The target is the Kazal-like domain-containing protein from Gastropoda, and the binder is a helical minibinder of 94 residues.

Target sequence: MNRLILLGLAFTAVNCQFDGLFSSFYCSRALDKDCNNYSKHEECGQNGITYRNRCEYTQARCQGTQTDIAHYGPCTAGSHTNNTIPGFDGDQAALDFLCVQLSHETCPSTVDQVCASDNVTYQNLCEYEKQKCTHRDLHIQNSGVCA

Starting binder sequence: MKLEELKEIAEKRADELYKENENISEEMELLIEAILVSYALLVKAVKNRKALTEKEKEIMEKAAKKLKKAETEEELREIIRLLRRLDFEIEINQ

Computed backbone of the complex, before any changes:
């Protein structure tokens, strides 16, 4: 009975390719967590809400909150926007999860350069991906240095 | 192998790890979810591709082999790195 109720609750996830099914599975587990048991790593949503950690942000997304992360750290006077975004977006949710694990990882020092859409040459893929976590529009332009 | 086969391997391994670890650690749970998320990104990345290159197929097969045996945080991180490298290769070959 409780499992059927939890599955029904998670079934409202945003529909895209694999993300729709994955989001239902993930949100079922995410909503079951007590986010106060997770380390404090504040992030500011574009909606002006300071989330205690990624756990709280994820729960808000799973419950229908339509916001992206504006920056790491608590909100300041300039953080809020009036813009709304679609509901739980599979790409944004995917990036959010990858960014949490990347924050726990120190990038290798090896040189394997990539050029990104900001015309910056990153030392390797790990460093590029860390930058993408606070610059959601960033994408790969080419392997190697920027021209 | 096909990307759908990788999905089945990843989902099966995730289920096994959750069942084997009733009190799964916060970090393990994060990494399992990051693997499934990385797969979802791969599905999107290949949407407009007719075929994967030999290098891309090799990375995918290596990730699948590691997924079948993965038990530790470091093993999960290695798999995530392979899946993110695969996504990068697909992006630059578009």
């Amino acid at each position: 009975m409780n499992r059927l109720i939890l599955l029904g609750l998670a079934f409202t996830a945003v529909n895209c390719q694999f993300d729709g099914l994955f989001s239902s599975f993930y949100c079922s587990r995410a909503l079951d967590k007590d986010c106060n048991n997770y380390s404090k790593h504040e992030e500011c949503g574009q909606n002006g809400i300071t989330y205690r950690n990624r756990c709280e942000y994820t729960q808000a997304r799973c419950q229908g909150t339509q916001t992206d992360i504006a920056h790491y750290g608590p909100c300041t006077a300039g953080s809020h926007t009036n813009n709304t975004i679609p509901g739980f977006d599979g790409d944004q949710a995917a990036l959010d999860f990858l960014c949490v694990q990347l924050s726990h990882e120190t990038c290798p020092s090896t040189v394997d350069q990539v050029c990104a859409s900001d015309n910056v040459t990153y030392q390797n893929l790990c460093e590029y991906e860390k930058q993408k976590c606070t610059h959601r529009d960033l994408h790969i332009q080419n392997s190697g240095v920027c021209a | 192998m096909k990307l759908e086969e990788l999905k089945e391997i990843a989902e099966k391994r995730a289920d096994e790890l959750y069942k084997e670890n009733e009190n799964i650690s916060e970090e393990m749970e994060l990494l399992i979810e990051a693997i499934l998320v990385s797969y979802a990104l791969l599905v999107k990345a290949v949407k407009n591709r007719k075929a994967l290159t030999e290098k891309e197929k090799e990375i995918m097969e290596k990730a699948a082999k590691k997924l079948k045996k993965a038990e530790t945080e470091e093993e999960l991180r290695e798999i995530i790195r392979l899946l993110r490298r695969l996504d990068f290769e697909i992006e630059i070959n578009q």

The structures described here are computed models, and whether each substitution strengthens or weakens binding is likewise a computer prediction that no measurement has confirmed.

Trial 1 makes the substitution Leu36→Ala in the binder's helix 2. In the starting design, Leu36 only grazes the target's Phe22, so this large nonpolar side chain does little at the interface. What Leu36→Ala does, basically, is boost the predicted binding, and the new design becomes the running best. Ala36 itself makes only a slight contact, now with the target's Leu7, while the binder's Leu30 gains a contact with Phe97. A likely reading is that the smaller side chain lets the helix settle a little better, since Ala36 adds almost nothing directly.

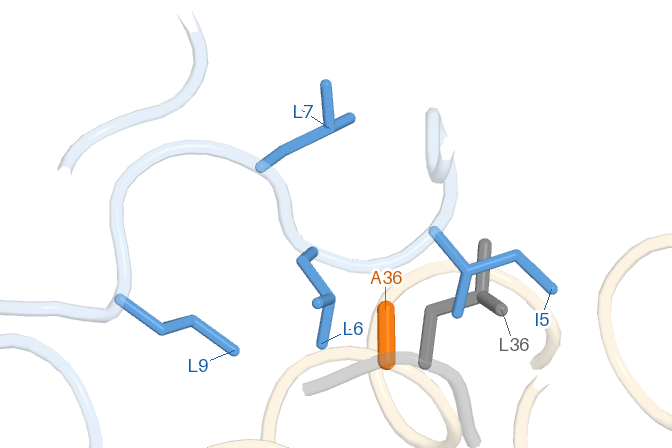
Close-up of Leu36→Ala, with the old binder laid onto the new pose and target residues Ile5, Leu6, Leu7 and Leu9 drawn; the old side chain is gray, the new one orange and the target's residues blue. The close-ups each come from a single predicted structure, whose polar contacts are dashed; a bond that most other predictions lack is treated as absent in the text.

Trial 2 turns to helix 4 with Arg77→Gln. In the running best, Arg77 lies against the target's Glu105, an acidic residue that a positive charge should suit. The binder with Arg77→Gln is predicted to be a far weaker hit than the running best, which stays as it was. The model finds no arrangement of the two chains that can be trusted, so there are no new contacts to read. Losing the positive charge beside Glu105 may contribute, but that is only an inference.

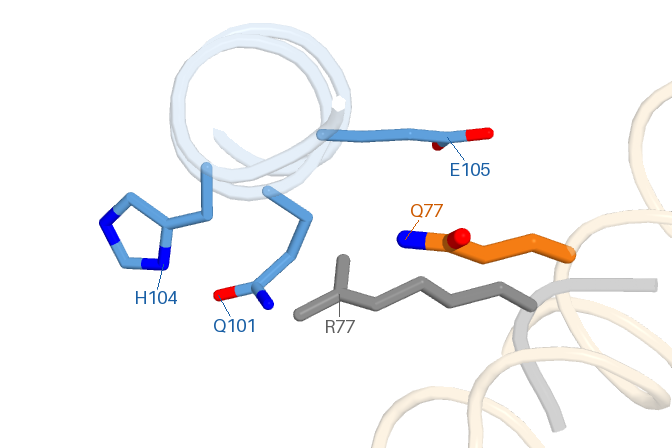
Close-up of Arg77→Gln, with the variant laid onto the earlier design's pose and target residues Gln101, His104 and Glu105 drawn.

Trial 3 makes the substitution Leu31→Phe in helix 2. Leu31 sits at the edge of the interface, with no more than a light touch on the target's Gln101. The interface of the Leu31→Phe variant is predicted to be much worse than that of the running best, and the substitution is dropped. Again the model gives no dependable pose. Phenylalanine is bulkier than leucine, and the extra size may be hard to fit here, though without a pose the cause stays open.

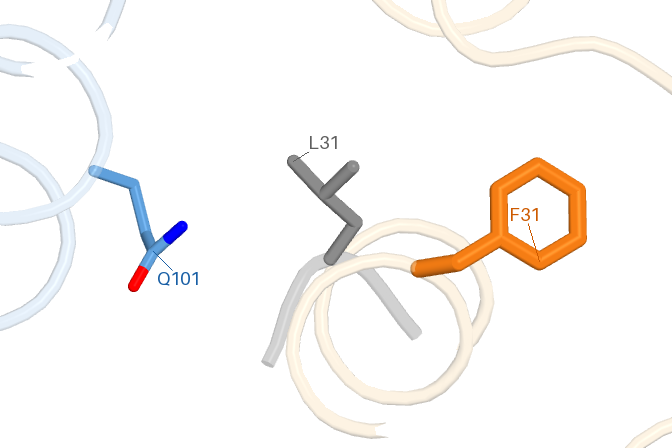
Close-up of Leu31→Phe, with the variant laid onto the earlier design's pose and the target's Gln101 drawn.

Trial 4 replaces an acid with a large aromatic residue: Glu29→Trp, in helix 2. In the starting design Glu29 pairs with the target's Lys33, but in the running best it holds no steady contact. Predicted affinity after Glu29→Trp stands far below that of the running best, which is kept. The modelled complex is too uncertain to show where Trp29 goes, so the contacts cannot explain the result.

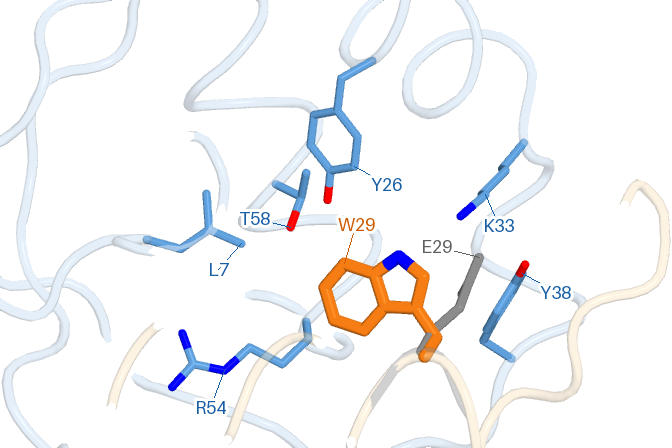
Close-up of Glu29→Trp, with the variant laid onto the earlier design's pose and target residues Leu7, Tyr26, Lys33, Tyr38, Arg54 and Thr58 drawn.

Trial 5 makes the substitution Phe88→Leu in helix 4. Phe88 fills a mostly nonpolar patch of the target, touching Val114, Leu125, Ile140 and Ser143. It seems that the Phe88→Leu variant binds the target much less strongly than the running best, as far as the prediction goes, so Phe88 stays. Leu88 keeps Leu125 and Ile140 and picks up Tyr128 and Glu129, but it loses Val114 and Ser143. Elsewhere, Glu27 loses its hydrogen bond to the target's His104. The likely lesson is that leucine, smaller and not aromatic, fills this patch less completely.

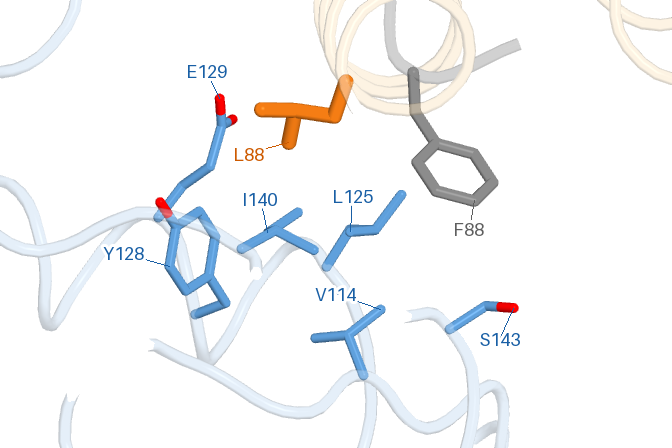
Close-up of Phe88→Leu, with target residues Val114, Leu125, Tyr128, Glu129, Ile140 and Ser143 drawn.

Trial 6 combines three substitutions: Ser38→Arg and Leu41→Arg in helix 2, and Arg77→Gln in helix 4. Beforehand, Ser38 brushes the target's Leu98, Leu41 rests on Ala94, and Arg77 lies against Glu105. What the trio does, basically, is boost the predicted binding, and all three substitutions are carried forward. The binder shifts on the target. Arg38 now covers Leu98 and forms a salt bridge with Glu129, Arg41 touches both Ala94 and Leu98, and Gln77 hydrogen-bonds to Glu105. In exchange, Arg81 gives up its salt bridge with Glu105. The new charge pair at position 38 is a plausible contributor, but the three changes arrive together and the credit cannot be divided. Notice that Arg77→Gln, so costly alone in trial 2, is tolerated in this company.

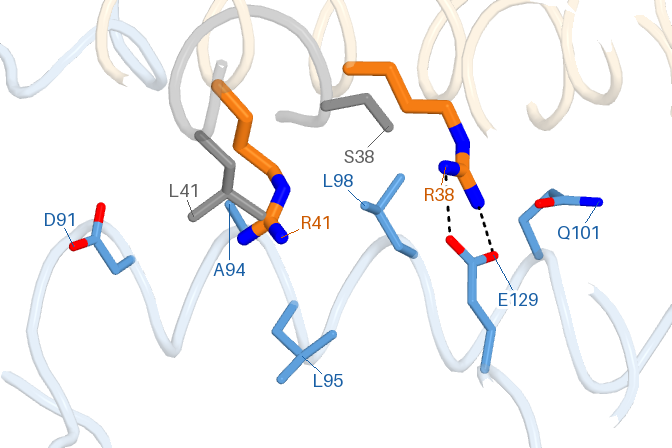
Close-up of Leu41→Arg and Ser38→Arg, with target residues Asp91, Ala94, Leu95, Leu98, Gln101 and Glu129 drawn.

Trial 7 makes the substitution Arg38→Val in the new running best. Arg38 is the residue that covers Leu98 and pairs with Glu129. The binder with Arg38→Val is predicted to be a far weaker hit than the running best, so Arg38 stays. Val38 still touches Leu98, but it carries no charge and the salt bridge is gone. The pose also shifts, and Gln77 loses its hydrogen bond to Glu105, even as Arg81 regains a salt bridge with that same residue. The loss of the charge pair with Glu129 is the simplest explanation.

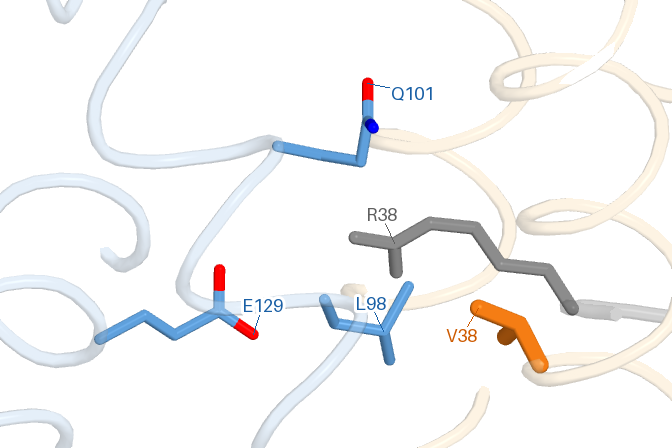
Close-up of Arg38→Val, with target residues Leu98, Gln101 and Glu129 drawn.

Trial 8 returns to Glu29→Trp, now in the design that carries Arg38, Arg41 and Gln77. Here Glu29 makes only passing contact with the target's Lys33 and Tyr38. The interface of this variant is predicted to be better than that of the running best, and Trp29 is carried forward. After a shift in pose, Trp29 lies against Arg54 and Thr58, and the binder's Tyr18 gains a contact with Tyr26. Glu33 loses its salt bridge with Lys33, a cost that the new contacts appear to outweigh. A broad aromatic side chain probably covers more of the target here than glutamate does. The same substitution fails in trial 4, so its value seems to depend on the surrounding design.

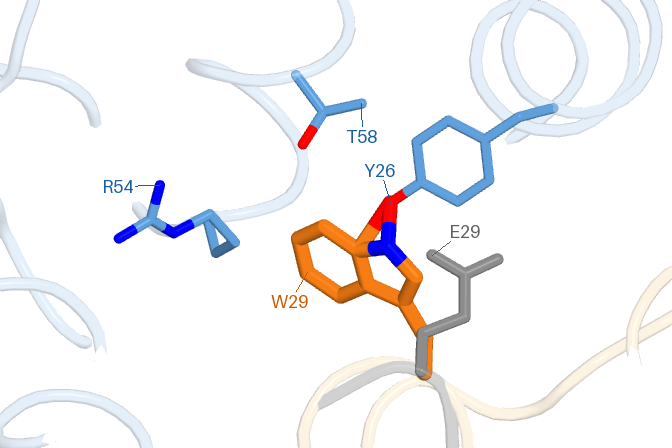
Close-up of Glu29→Trp, with the old binder laid onto the new pose and target residues Tyr26, Arg54 and Thr58 drawn.

Trial 9 makes the substitution Arg84→Tyr in helix 4. Arg84 is a busy residue: it forms salt bridges with the target's Glu105 and Glu129 and also touches Leu125 and Cys126. Predicted affinity after Arg84→Tyr stands far below that of the running best, and Arg84 is retained. No reliable pose emerges. Tyrosine has no positive charge to offer the two glutamates, which probably matters.

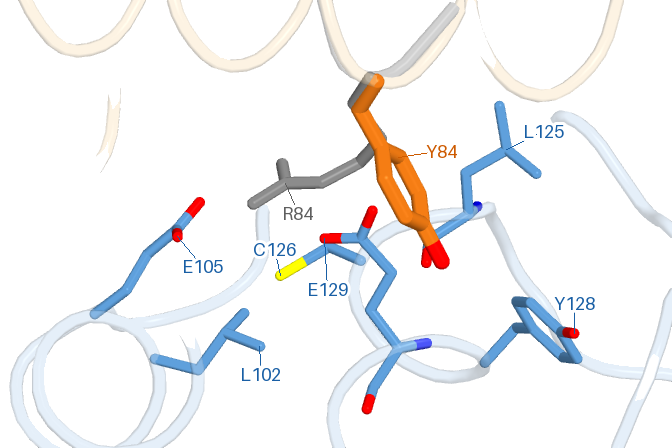
Close-up of Arg84→Tyr, with the variant laid onto the earlier design's pose and target residues Leu102, Glu105, Leu125, Cys126, Tyr128 and Glu129 drawn.

Trial 10 combines Glu26→Asp, in the loop before helix 2, with Trp29→Asp and Arg41→Met in helix 2. Glu26 touches the target's Tyr38, Trp29 covers Arg54 and Thr58, and Arg41 touches Ala94 and Leu98. It seems that this triple variant binds the target less strongly than the running best, by prediction, and none of the three is kept. Asp26 barely reaches Asn37 and Tyr38, Asp29 forms a salt bridge with Arg29 but leaves Arg54 and Thr58, and Met41 keeps only Leu98. The lost contacts may together outweigh the new salt bridge, but this trial cannot say which substitution does the harm.

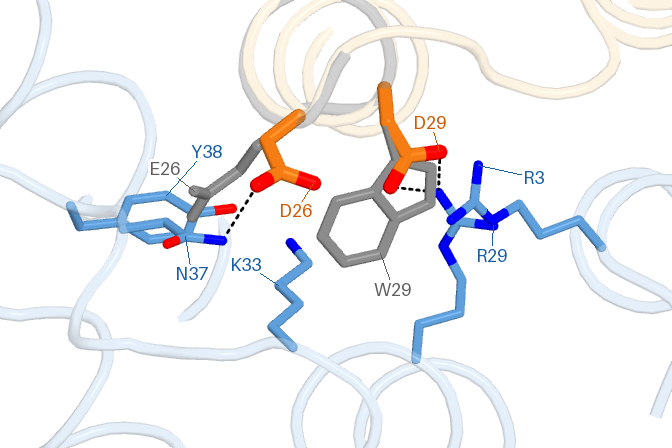
Close-up of Trp29→Asp and Glu26→Asp, with the old binder laid onto the new pose and target residues Arg3, Arg29, Lys33, Asn37 and Tyr38 drawn.

Trial 11 combines Glu33→Ala in helix 2 with Phe88→Ser and Glu91→Ile in helix 4. Glu33 touches the target's Phe97, Phe88 fills the patch around Leu125 and Ile140, and Glu91 hydrogen-bonds to the backbone of Ile140. What this combination does, basically, is reduce the predicted binding, so the running best stands. Ala33 still touches Phe97, but Ser88 keeps only Leu125, and Ile91 barely meets Ile140 and has no hydrogen bond. Serine is small and polar, a poor filler for a nonpolar patch, so position 88 is a reasonable suspect, though the three effects are not separated.

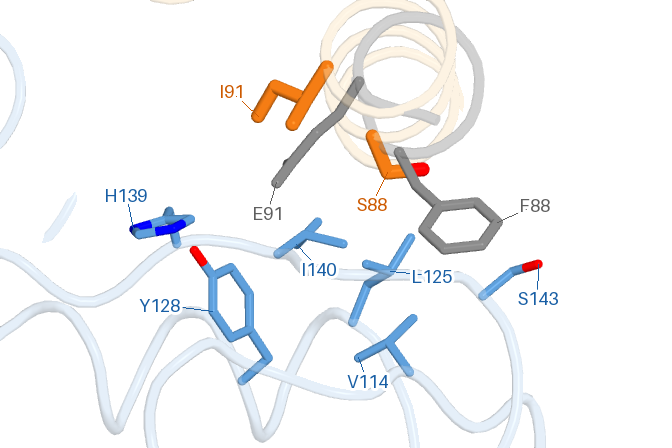
Close-up of Phe88→Ser and Glu91→Ile, with target residues Val114, Leu125, Tyr128, His139, Ile140 and Ser143 drawn.

Trial 12 makes the substitution Arg84→His, at the position that pairs with Glu105 and Glu129. The binder with Arg84→His is predicted to be a much weaker hit than the running best, and arginine stays. His84 still touches Leu125 and hydrogen-bonds to Glu129, but both salt bridges are gone, as is any contact with Glu105. Histidine is shorter than arginine and usually uncharged near neutral pH, which fits the loss.

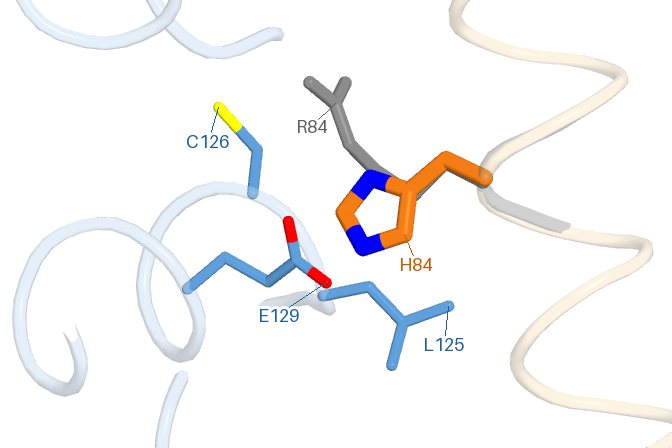
Close-up of Arg84→His, with the old binder laid onto the new pose and target residues Leu125, Cys126 and Glu129 drawn.

Trial 13 makes the substitution Ile80→Met in helix 4. Ile80 lies at the margin, lightly touching the target's Gln101 and Glu105. The interface of the Ile80→Met variant is predicted to be worse than that of the running best, and isoleucine is kept. Met80 still grazes Gln101, while nearby Gln77 loses its hydrogen bond to Glu105. That loss may contribute, but the contacts give no full explanation.

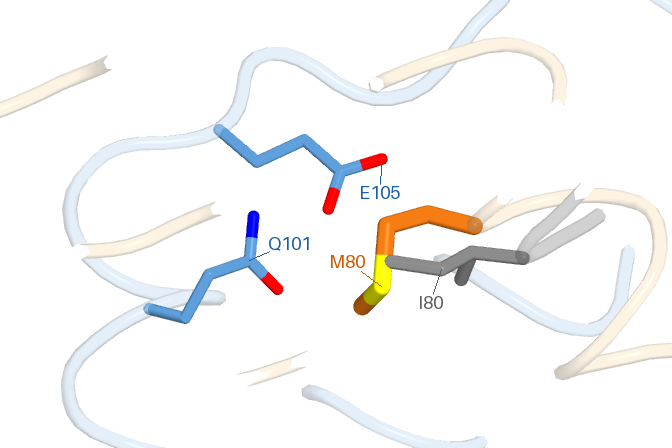
Close-up of Ile80→Met, with target residues Gln101 and Glu105 drawn.

Trial 14 makes the substitution Trp29→Asp on its own, removing the side chain that covers Arg54 and Thr58. Predicted affinity after Trp29→Asp stands below that of the running best, so Trp29 remains. Asp29 makes only faint contact with Lys33 and Tyr38, and Tyr18 loses Tyr26 as the pose shifts. The small, acidic side chain probably cannot replace the surface that tryptophan covers, even with basic residues nearby.

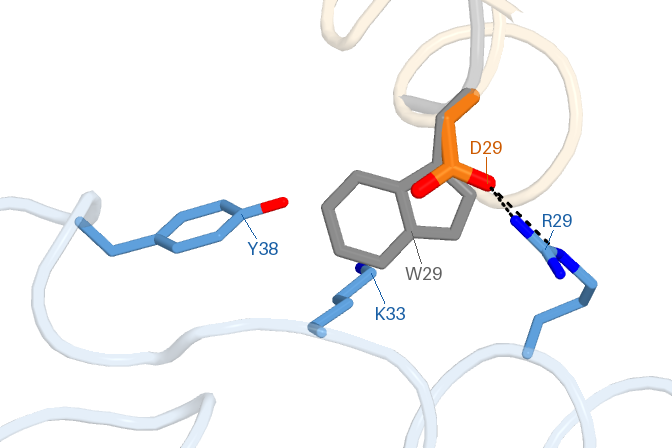
Close-up of Trp29→Asp, with the old binder laid onto the new pose and target residues Arg29, Lys33 and Tyr38 drawn.

Trial 15 makes the substitution Gln77→Val in helix 4. Gln77 touches the target's Glu105 and hydrogen-bonds to it. It seems that the Gln77→Val variant binds the target far less strongly than the running best, according to the prediction, and Gln77 is kept. The model offers no pose worth interpreting. Valine's side chain cannot hydrogen-bond to Glu105, which is a likely part of the problem.

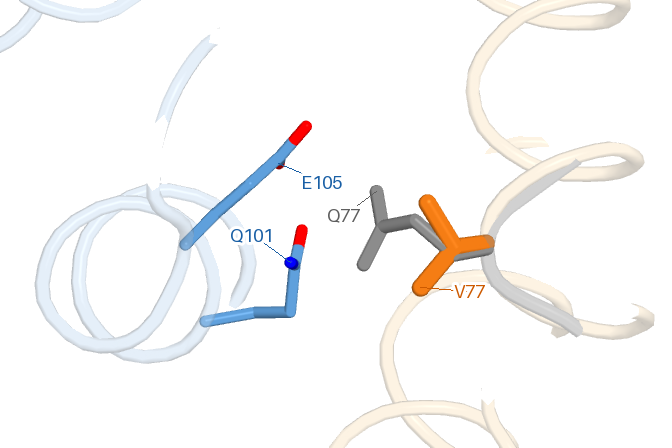
Close-up of Gln77→Val, with the variant laid onto the earlier design's pose and target residues Gln101 and Glu105 drawn.

Trial 16 makes the substitution Ile80→Arg, again at the margin near Gln101 and Glu105. What Ile80→Arg does, basically, is reduce the predicted binding by a large amount, and Ile80 stays. Arg80 does form a salt bridge with Glu105, as its charge would suggest. Yet Gln77 loses its hydrogen bond to that residue, Glu27 loses His104, and Tyr18 loses Tyr26. One added charge pair apparently does not repay these losses.

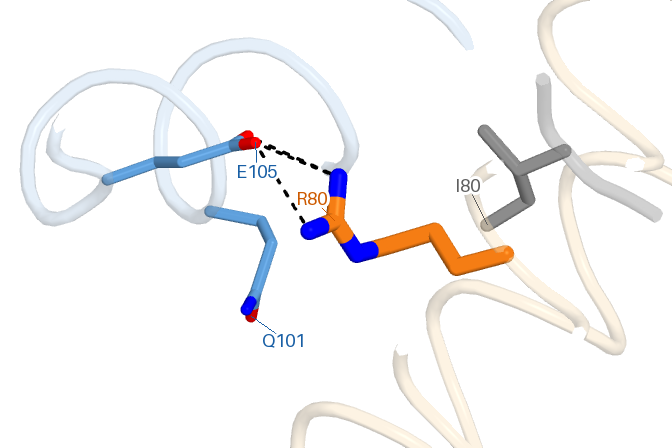
Close-up of Ile80→Arg, with target residues Gln101 and Glu105 drawn.

The overall best is the design from trial 8, which carries Trp29, Ala36, Arg38, Arg41 and Gln77 and is predicted to bind far better than the starting design.

Final binder sequence: MKLEELKEIAEKRADELYKENENISEEMWLLIEAIAVRYARLVKAVKNRKALTEKEKEIMEKAAKKLKKAETEEELQEIIRLLRRLDFEIEINQ

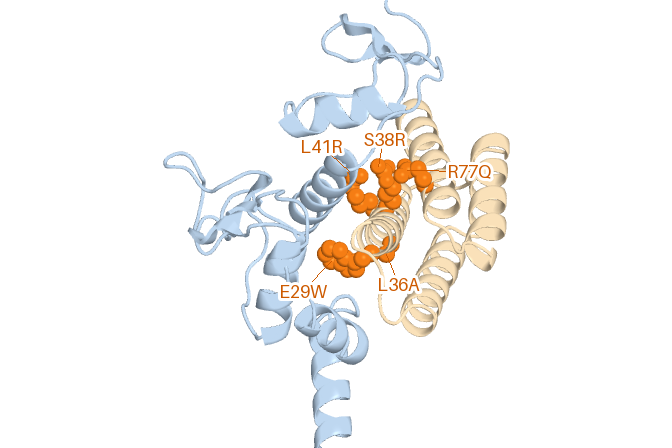
The whole final complex, with the target pale blue, the binder pale orange and the side chains that differ from the start shown as orange spheres.

What does this target want from a binder? The predictions favor a helix 4 that brings arginine at position 84 to the target's Glu105 and Glu129, and phenylalanine at position 88 to the patch around Val114, Leu125 and Ile140. Tyrosine or histidine at 84 and leucine at 88 all fare much worse. On helix 2, they favor arginine at 38, which meets both Leu98 and Glu129, and a broad aromatic residue at 29 over Arg54 and Thr58, provided the rest of the design suits it. At position 77, glutamine works beside Glu105 in the final setting and valine does not, but arginine is the better choice in the earlier one. Arginine at 41 looks useful, though it is only ever changed alongside other residues, and the same doubt covers Glu26, Glu33 and Glu91. What to avoid is bulk at position 31, a swap of Ile80 for methionine or arginine, and the assumption that a new salt bridge always pays for the contacts it disturbs.